Interviewer: Our binder covers a surface of strands and adjoining loops on a SUEL-type lectin domain-containing protein from Poeciliinae. It is a nanobody, numbered sequentially rather than by an antibody scheme.

The target is: SSPTIRSVVACEESMAGLVCAENEPITVISATYGRSDQTTCSNGIPDDQTKNTDCAMKTNLVVQRIRRCEGQFLCPVFVSSSVFGDPCVGTYKYLEVKYICECE

The starting binder is: EVQLVESGGGLVQAGGSLRLFCAASGFTISNDLMAWLRQAPGKRREWVALINNGGTAQYADSVKDRFTISRDNAKNTVSLQMNSLKPEDTAIYFCARANPNNEKLWGQGTQVTVSS

A model of the two together, with the target as the first chain:
């Protein structure tokens, strides 16, 4: 059957978990690190840290950092500017990853 | 020694509930990704539920709305509340951890058997 696109969102300083069934390894489709709306990962965060929604690290760098998950079925990704770089100092950021679990 | 130990498994009728526990020793779980996986006889191990260090949970479609994963960092434990159990939920349930360095640790598992 057609692979289902899976999505995970994880906030700054938390761990994104990419997960597939055993023998259905992870393939990363796309990933973004930054902020593109005011509501994601905003609970308890001051408004001045969530208002910049034009905040994105270069897409190819983000995907490159996550490719270590390919071929695995459980992969943690720590969400931090120390991993991805900081596209907008002072903005509270998050990671979004889209991936598939390929059938073999 | 670093280990995860599961408990709370057993025999239950379909429609019933069980709560599984996973106790970590030799390390603290506060910064780790914690997960429950399961393996039915003759099948591959599949993930069931996942909770990140911030408390955000993810669930496999087959258990969504029936199972709830929780973590208690003060007690160094993870739990899985399983409601509306089905015979298809019969499996050995494993607790797992992945730390920020992608180092994985598995427990020995606890058997859950759901009779019709």
């Amino acid at each position: 059957s057609s692979p289902t696109i899976r999505s995970v969102v994880a906030c700054e300083e938390s761990m994104a978990g990419l997960v597939c069934a055993e023998n259905e390894p992870i393939t990363v489709i796309s990933a973004t690190y930054g902020r593109s709306d005011q509501t994601t990962c905003s609970n308890g965060i001051p408004d001045d840290q969530t208002k910049n929604t034009d905040c994105a690290m270069k897409t190819n760098l983000v995907v490159q950092r996550i490719r270590r998950c390919e071929g695995q079925f459980l992969c943690p990704v720590f969400v931090s500017s120390s991993v991805f770089g900081d596209p907008c100092v002072g903005t509270y950021k998050y990671l979004e990853v889209k991936y598939i679990c390929e059938c073999e | 020694e670093v280990q995860l130990v599961e408990s709370g498994g057993g025999l239950v009728q379909a429609g019933g509930s069980l709560r599984l526990f996973c106790a970590a020793s030799g390390f603290t779980i506060s910064n780790d990704l914690m997960a429950w996986l399961r393996q039915a006889p003759g099948k591959r191990r599949e993930w069931v539920a996942l909770i990140n260090n911030g408390g955000t949970a993810q669930y496999a479609d087959s258990v969504k709305d029936r199972f709830t994963i929780s973590r208690d960092n003060a007690k160094n434990t993870v739990s899985l509340q399983m409601n509306s159990l089905k015979p298809e939920d019969t499996a050995i349930y494993f607790c797992a951890r992945a730390n920020p360095n992608n180092e994985k640790l598995w427990g020995q598992g606890t058997q859950v058997t759901v009779s019709s």

How do they meet?

Designer: The structures are predicted, and every verdict on binding is computed from them rather than measured. The binder's CDR loops lie over target strand residues including M15, G17, L74 and P76, while its framework reaches target loop residues E22, E24 and F73. Each step alters the template, meaning the best design so far.

Interviewer: Consider L to F at position 33 in CDR1, where leucine rests against target G17 and P76. Does it raise, lower or preserve binding?

Designer: It lowers predicted binding, so leucine stays. No reliable pose emerges, perhaps because the ring is too bulky here.

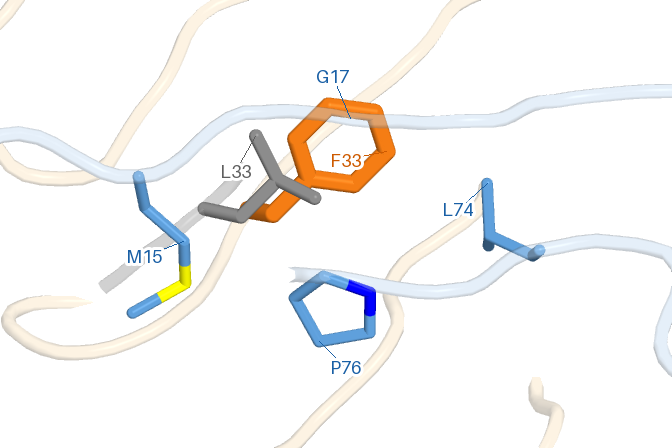
L to F at position 33, with the old side chain gray, the new one orange, and target M15, G17, L74 and P76 blue. Each close-up shows one of several predicted models, with close polar atoms joined by dashes; the text goes by what most predictions agree on, which may be fewer bonds.

Interviewer: Take L to Y at position 33 with K to T at position 104, whose CDR3 lysine hydrogen-bonds to target Q72 and the L74 backbone. Should this bind worse than the template?

Designer: Yes, it is predicted to bind far worse, with no dependable placement. Crowding by the ring and loss of the lysine's bonds could both contribute.

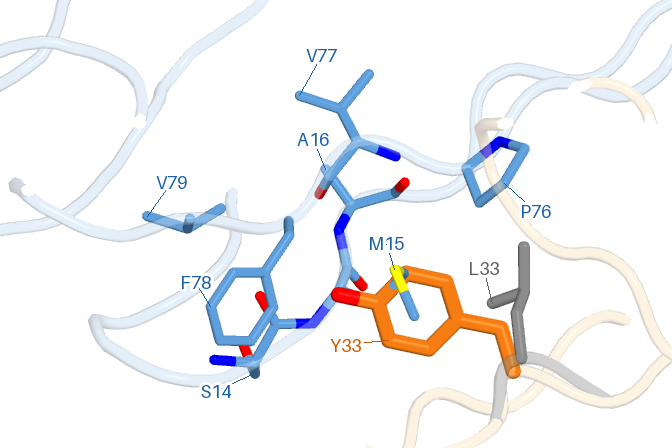
L to Y at position 33, overlaid on the earlier pose near target M15, P76 and F78.

Interviewer: With G to A at position 54, a CDR2 glycine lacking any steady target contact, would the binder lose grip?

Designer: No, its modelled grip tightens, and this becomes the template. Alanine only grazes target S14, which explains little; it may restrain the loop, being less flexible than glycine.

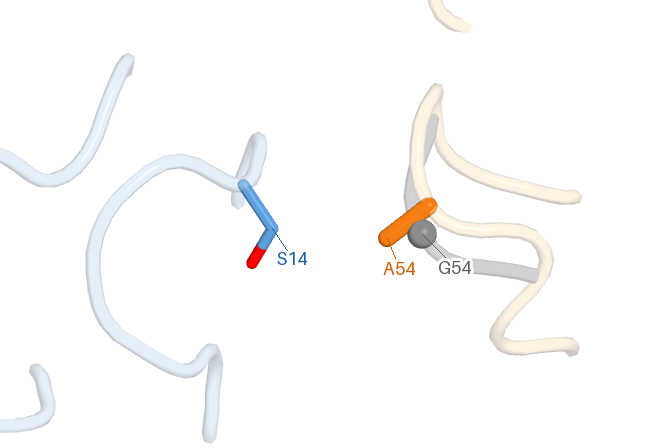
G to A at position 54, beside target S14.

Interviewer: Binder N52, in CDR2, lies against target M15 and hydrogen-bonds to its backbone. Can I order N to W at position 52 without worrying about binding?

Designer: No, predicted binding drops sharply, and the pose is uncertain. Tryptophan probably cannot reproduce the small amide's close fit to the backbone.

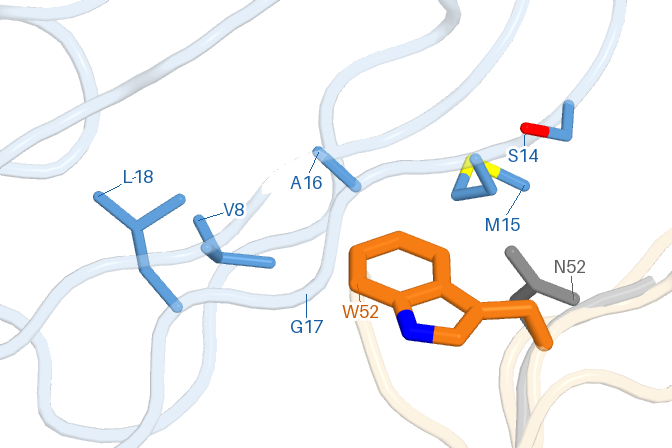
N to W at position 52, overlaid on the earlier pose near target S14, M15 and G17.

Interviewer: Does A to S at position 98, where the CDR3 alanine touches target P76, reduce affinity?

Designer: Yes, computed affinity decreases. Serine still meets P76, and binder Q58 gains a hydrogen bond to the target G17 backbone, but a hydroxyl may be unwelcome beside the nonpolar proline ring.

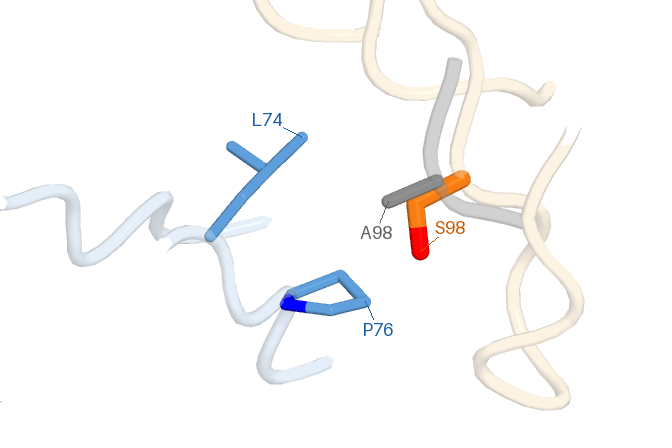
A to S at position 98, with target L74 and P76.

Interviewer: In the template, Q58 of CDR2 just brushes target V8 and G17. Is Q to R at position 58 worth synthesizing for tighter binding?

Designer: Likely yes: predicted binding improves, and the substitution is carried forward. Arginine lies against target V8 and hydrogen-bonds to Y99 and the G17 backbone. Its length probably brings its hydrogen-bond donors within reach of both.

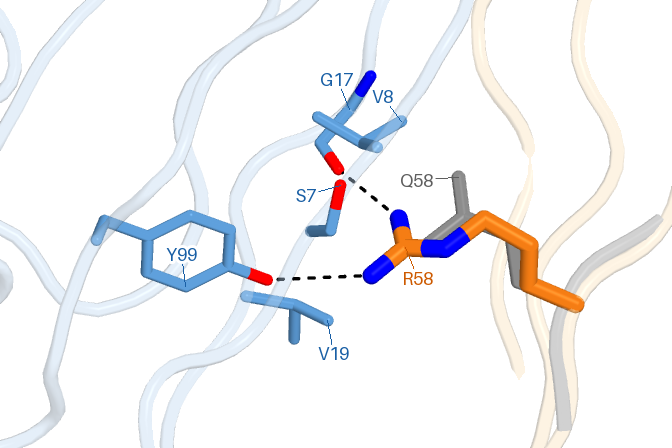
Q to R at position 58, with target V8, G17 and Y99.

Interviewer: Consider R to P at position 58, replacing the arginine that makes those contacts. Does binding rise, fall or hold?

Designer: It is predicted to fall. Proline makes no lasting target contact, although binder L50 now meets target G17. The likely cost is arginine's reach and hydrogen bonds.

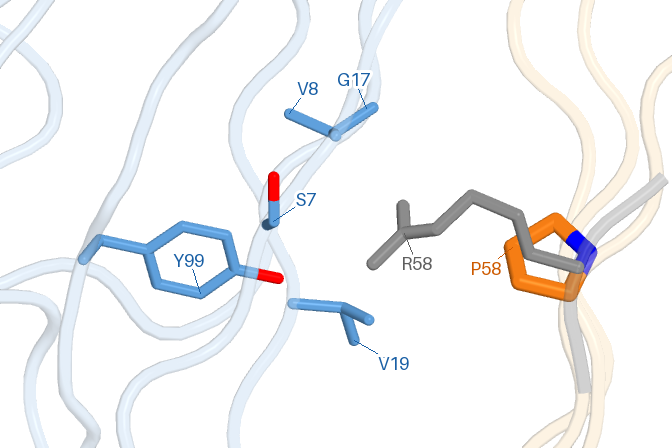
R to P at position 58, with target V8, G17 and Y99.

Interviewer: Should N to H at position 52, replacing the asparagine bonded to target M15, bind worse than the template?

Designer: Yes, far worse in the prediction. The binder adopts another pose, with histidine against target V19 and L74. Histidine can hydrogen-bond too, so asparagine's particular size and geometry seem to matter.

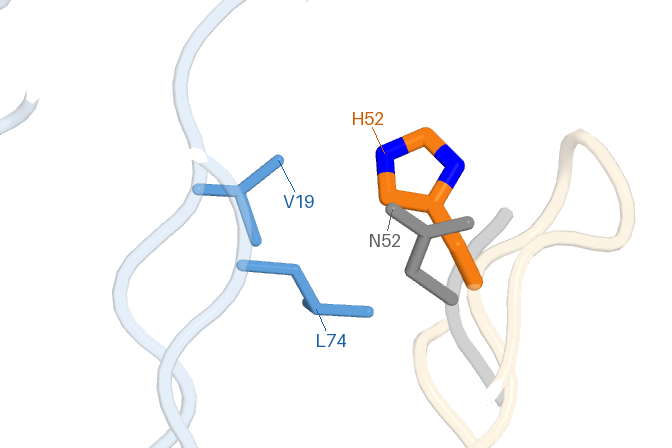
N to H at position 52 near target V19 and L74, with the old binder overlaid on the new pose.

Interviewer: Now pair N to I at position 52 with R to I at position 58. The old residues contact target M15, V8, G17 and Y99. Would the binder lose grip?

Designer: Yes, its modelled grip loosens greatly. The pose changes, putting binder I52 against target V19 and L74, and binder I58 against target L74 and P76. Isoleucine's side chain cannot hydrogen-bond, a plausible problem at either position.

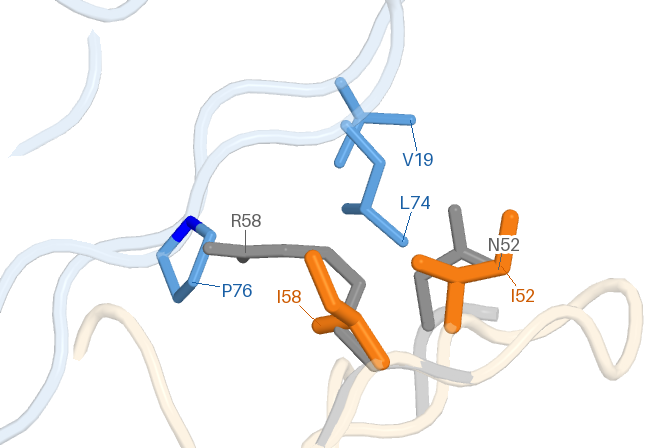
N to I at position 52 and R to I at position 58 near target V19, L74 and P76, with the old binder overlaid on the new pose.

Interviewer: Can I safely order L to G at position 33 with R to S at position 58? The leucine touches target G17 and P76, and the arginine spans V8, G17 and Y99.

Designer: No, expected binding drops steeply, and no convincing pose is found. Both substitutions remove contact surface, and this step cannot separate their effects.

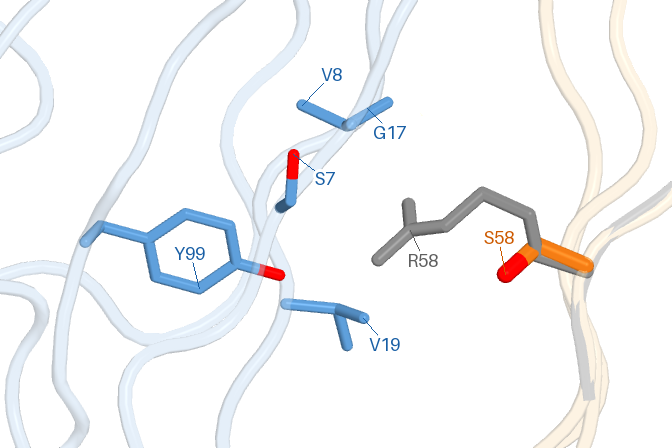
R to S at position 58, overlaid on the earlier pose near target V8, G17 and Y99.

Interviewer: Does L to N at position 33 alone, at that contact with target G17 and P76, reduce affinity?

Designer: Yes, predicted affinity decreases greatly, leaving the placement unresolved. Asparagine is near leucine in size but polar. Together with the phenylalanine result, this suggests the site needs both nonpolar character and the appropriate shape.

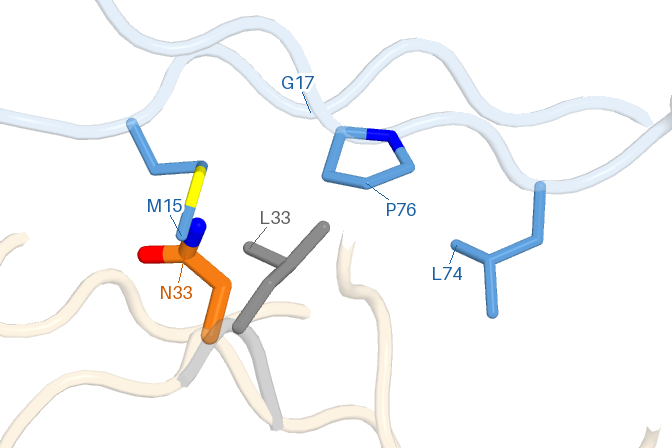
L to N at position 33, overlaid on the earlier pose near target M15, G17 and P76.

Interviewer: R to K at position 58 keeps the positive charge where arginine meets target V8, G17 and Y99. Is it worth synthesizing for tighter binding?

Designer: Probably not; predicted binding looks about unchanged, so arginine stays. Lysine only skims target S7, V8 and Y99. Binder P100 gains contact with target P76, while binder N102 loses target Q72 and P76. A long, positive side chain may matter more than the exact hydrogen bonds.

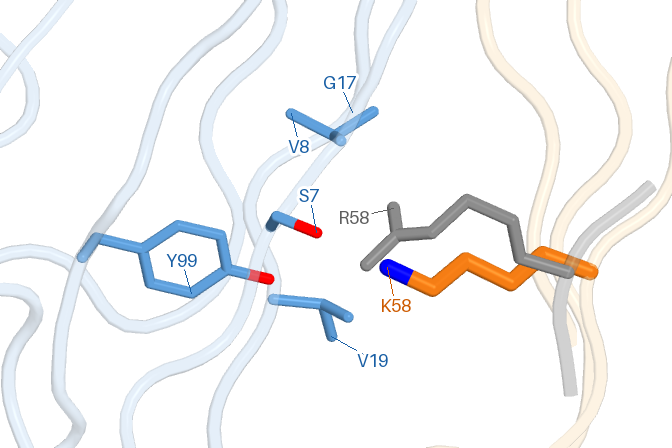
R to K at position 58, with target S7, V8 and Y99.

Interviewer: Consider R to T at position 58, replacing that same arginine. What happens to binding?

Designer: Computed binding falls. Threonine has no steady target contact, probably because it is too short. Binder L50 and A98 gain contacts with target G17 and L74, respectively. However, binder R45 loses a backbone hydrogen bond to target E22, N52 its packing against target M15, and N53 its bond to the target E13 backbone.

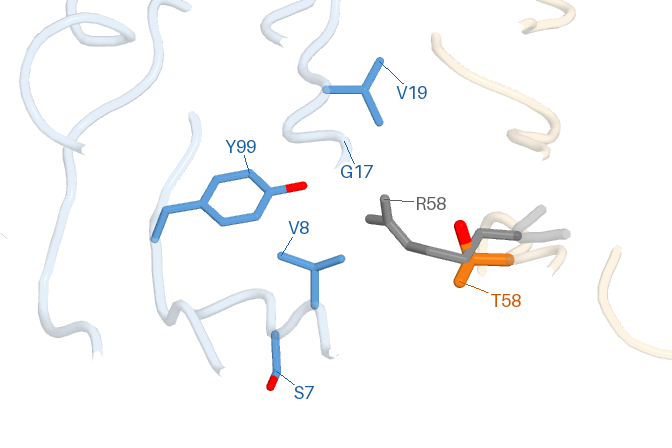
R to T at position 58, with target V8, G17 and Y99.

Interviewer: Take N to L at position 53 with A to I at position 98. The CDR2 asparagine touches target S14 and hydrogen-bonds to the E13 and M15 backbone; the alanine meets target P76. Should this bind worse?

Designer: Yes, it is expected to bind much worse, with no trustworthy pose. Lost hydrogen bonds, crowding at target P76, or both could be responsible.

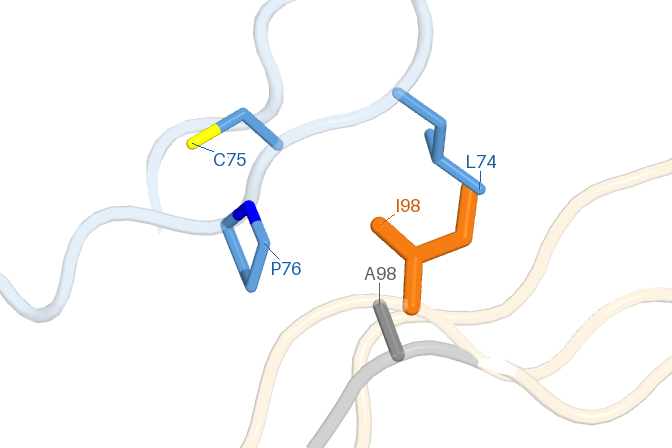
A to I at position 98, overlaid on the earlier pose near target L74, C75 and P76.

Interviewer: Can I order R to S at position 58 by itself, facing target V8, G17 and Y99, without losing binding?

Designer: No, predicted binding drops. Serine seems too short to hold any target contact. Binder L50 trades target V19 for G17, and binder N53 loses its bond to the target E13 backbone. The drop is smaller than with glycine at position 33 as well, suggesting that substitution adds its own cost.

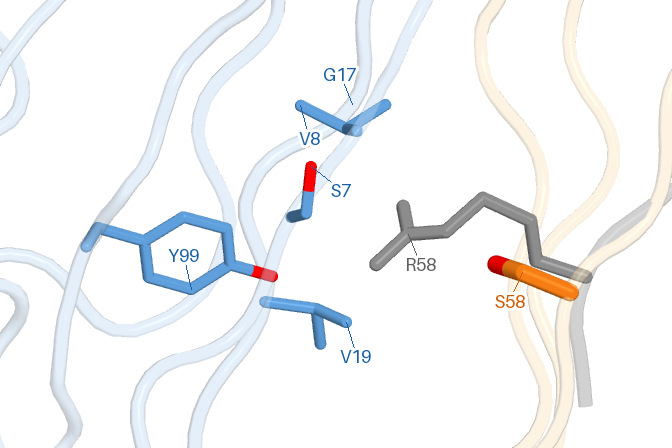
R to S at position 58, with target V8, G17, V19 and Y99.

Interviewer: In CDR3, binder N99 lightly touches target M15 and P76, and binder P100 rests on M15. Does N to T at position 99 with P to R at position 100 reduce affinity?

Designer: No, predicted affinity increases, and both substitutions enter the template. Threonine keeps the same light contacts, while arginine lies against target M15 and F78; binder N102 loses contact with target P76. Arginine often sits well against aromatic rings, which may help, but neither substitution is tested alone.

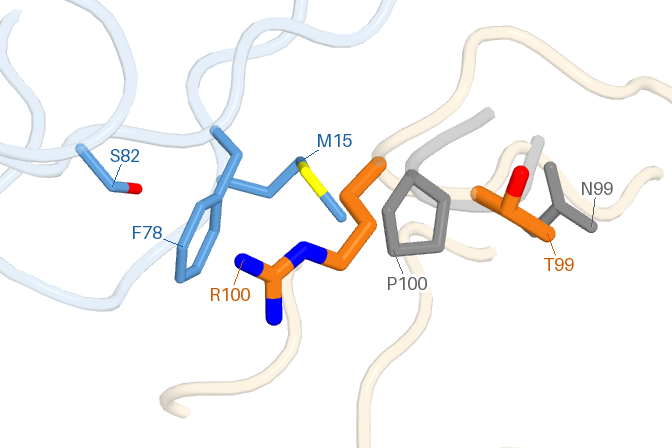
N to T at position 99 and P to R at position 100, with target M15, F78 and S82.

Interviewer: Which design comes out best overall?

Designer: The one carrying A54, R58, T99 and R100. Its modelled interface is confident, and its predicted binding is far better than at the start.

Its sequence is: EVQLVESGGGLVQAGGSLRLFCAASGFTISNDLMAWLRQAPGKRREWVALINNAGTARYADSVKDRFTISRDNAKNTVSLQMNSLKPEDTAIYFCARATRNNEKLWGQGTQVTVSS

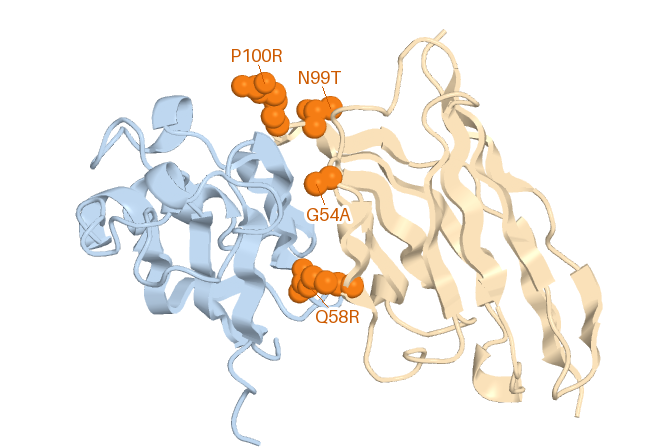
The final complex, with the target pale blue, the binder pale orange and the changed side chains as orange spheres.

Interviewer: What does this target want from a binder?

Designer: The predictions favor asparagines at binder positions 52 and 53, bonding to the target backbone around M15, though position 53 is only changed in a pair. Against target P76, they favor a medium nonpolar leucine at position 33 and a small alanine at 98. Position 58 does best with a long, positive side chain reaching toward target V8 and Y99. Alanine at 54 helps, as does the pairing of binder T99 and R100.

Around these, the modelled interface includes salt bridges from binder R44 and R45 to target E24 and E22, binder W47 and W106 against target V19 and F73, and hydrogen bonds from binder K104 to target Q72 and L74. No step isolates those contributions.

The predictions argue against aromatic or polar replacements at 33, rings at 52, serine at 98, and short side chains at 58.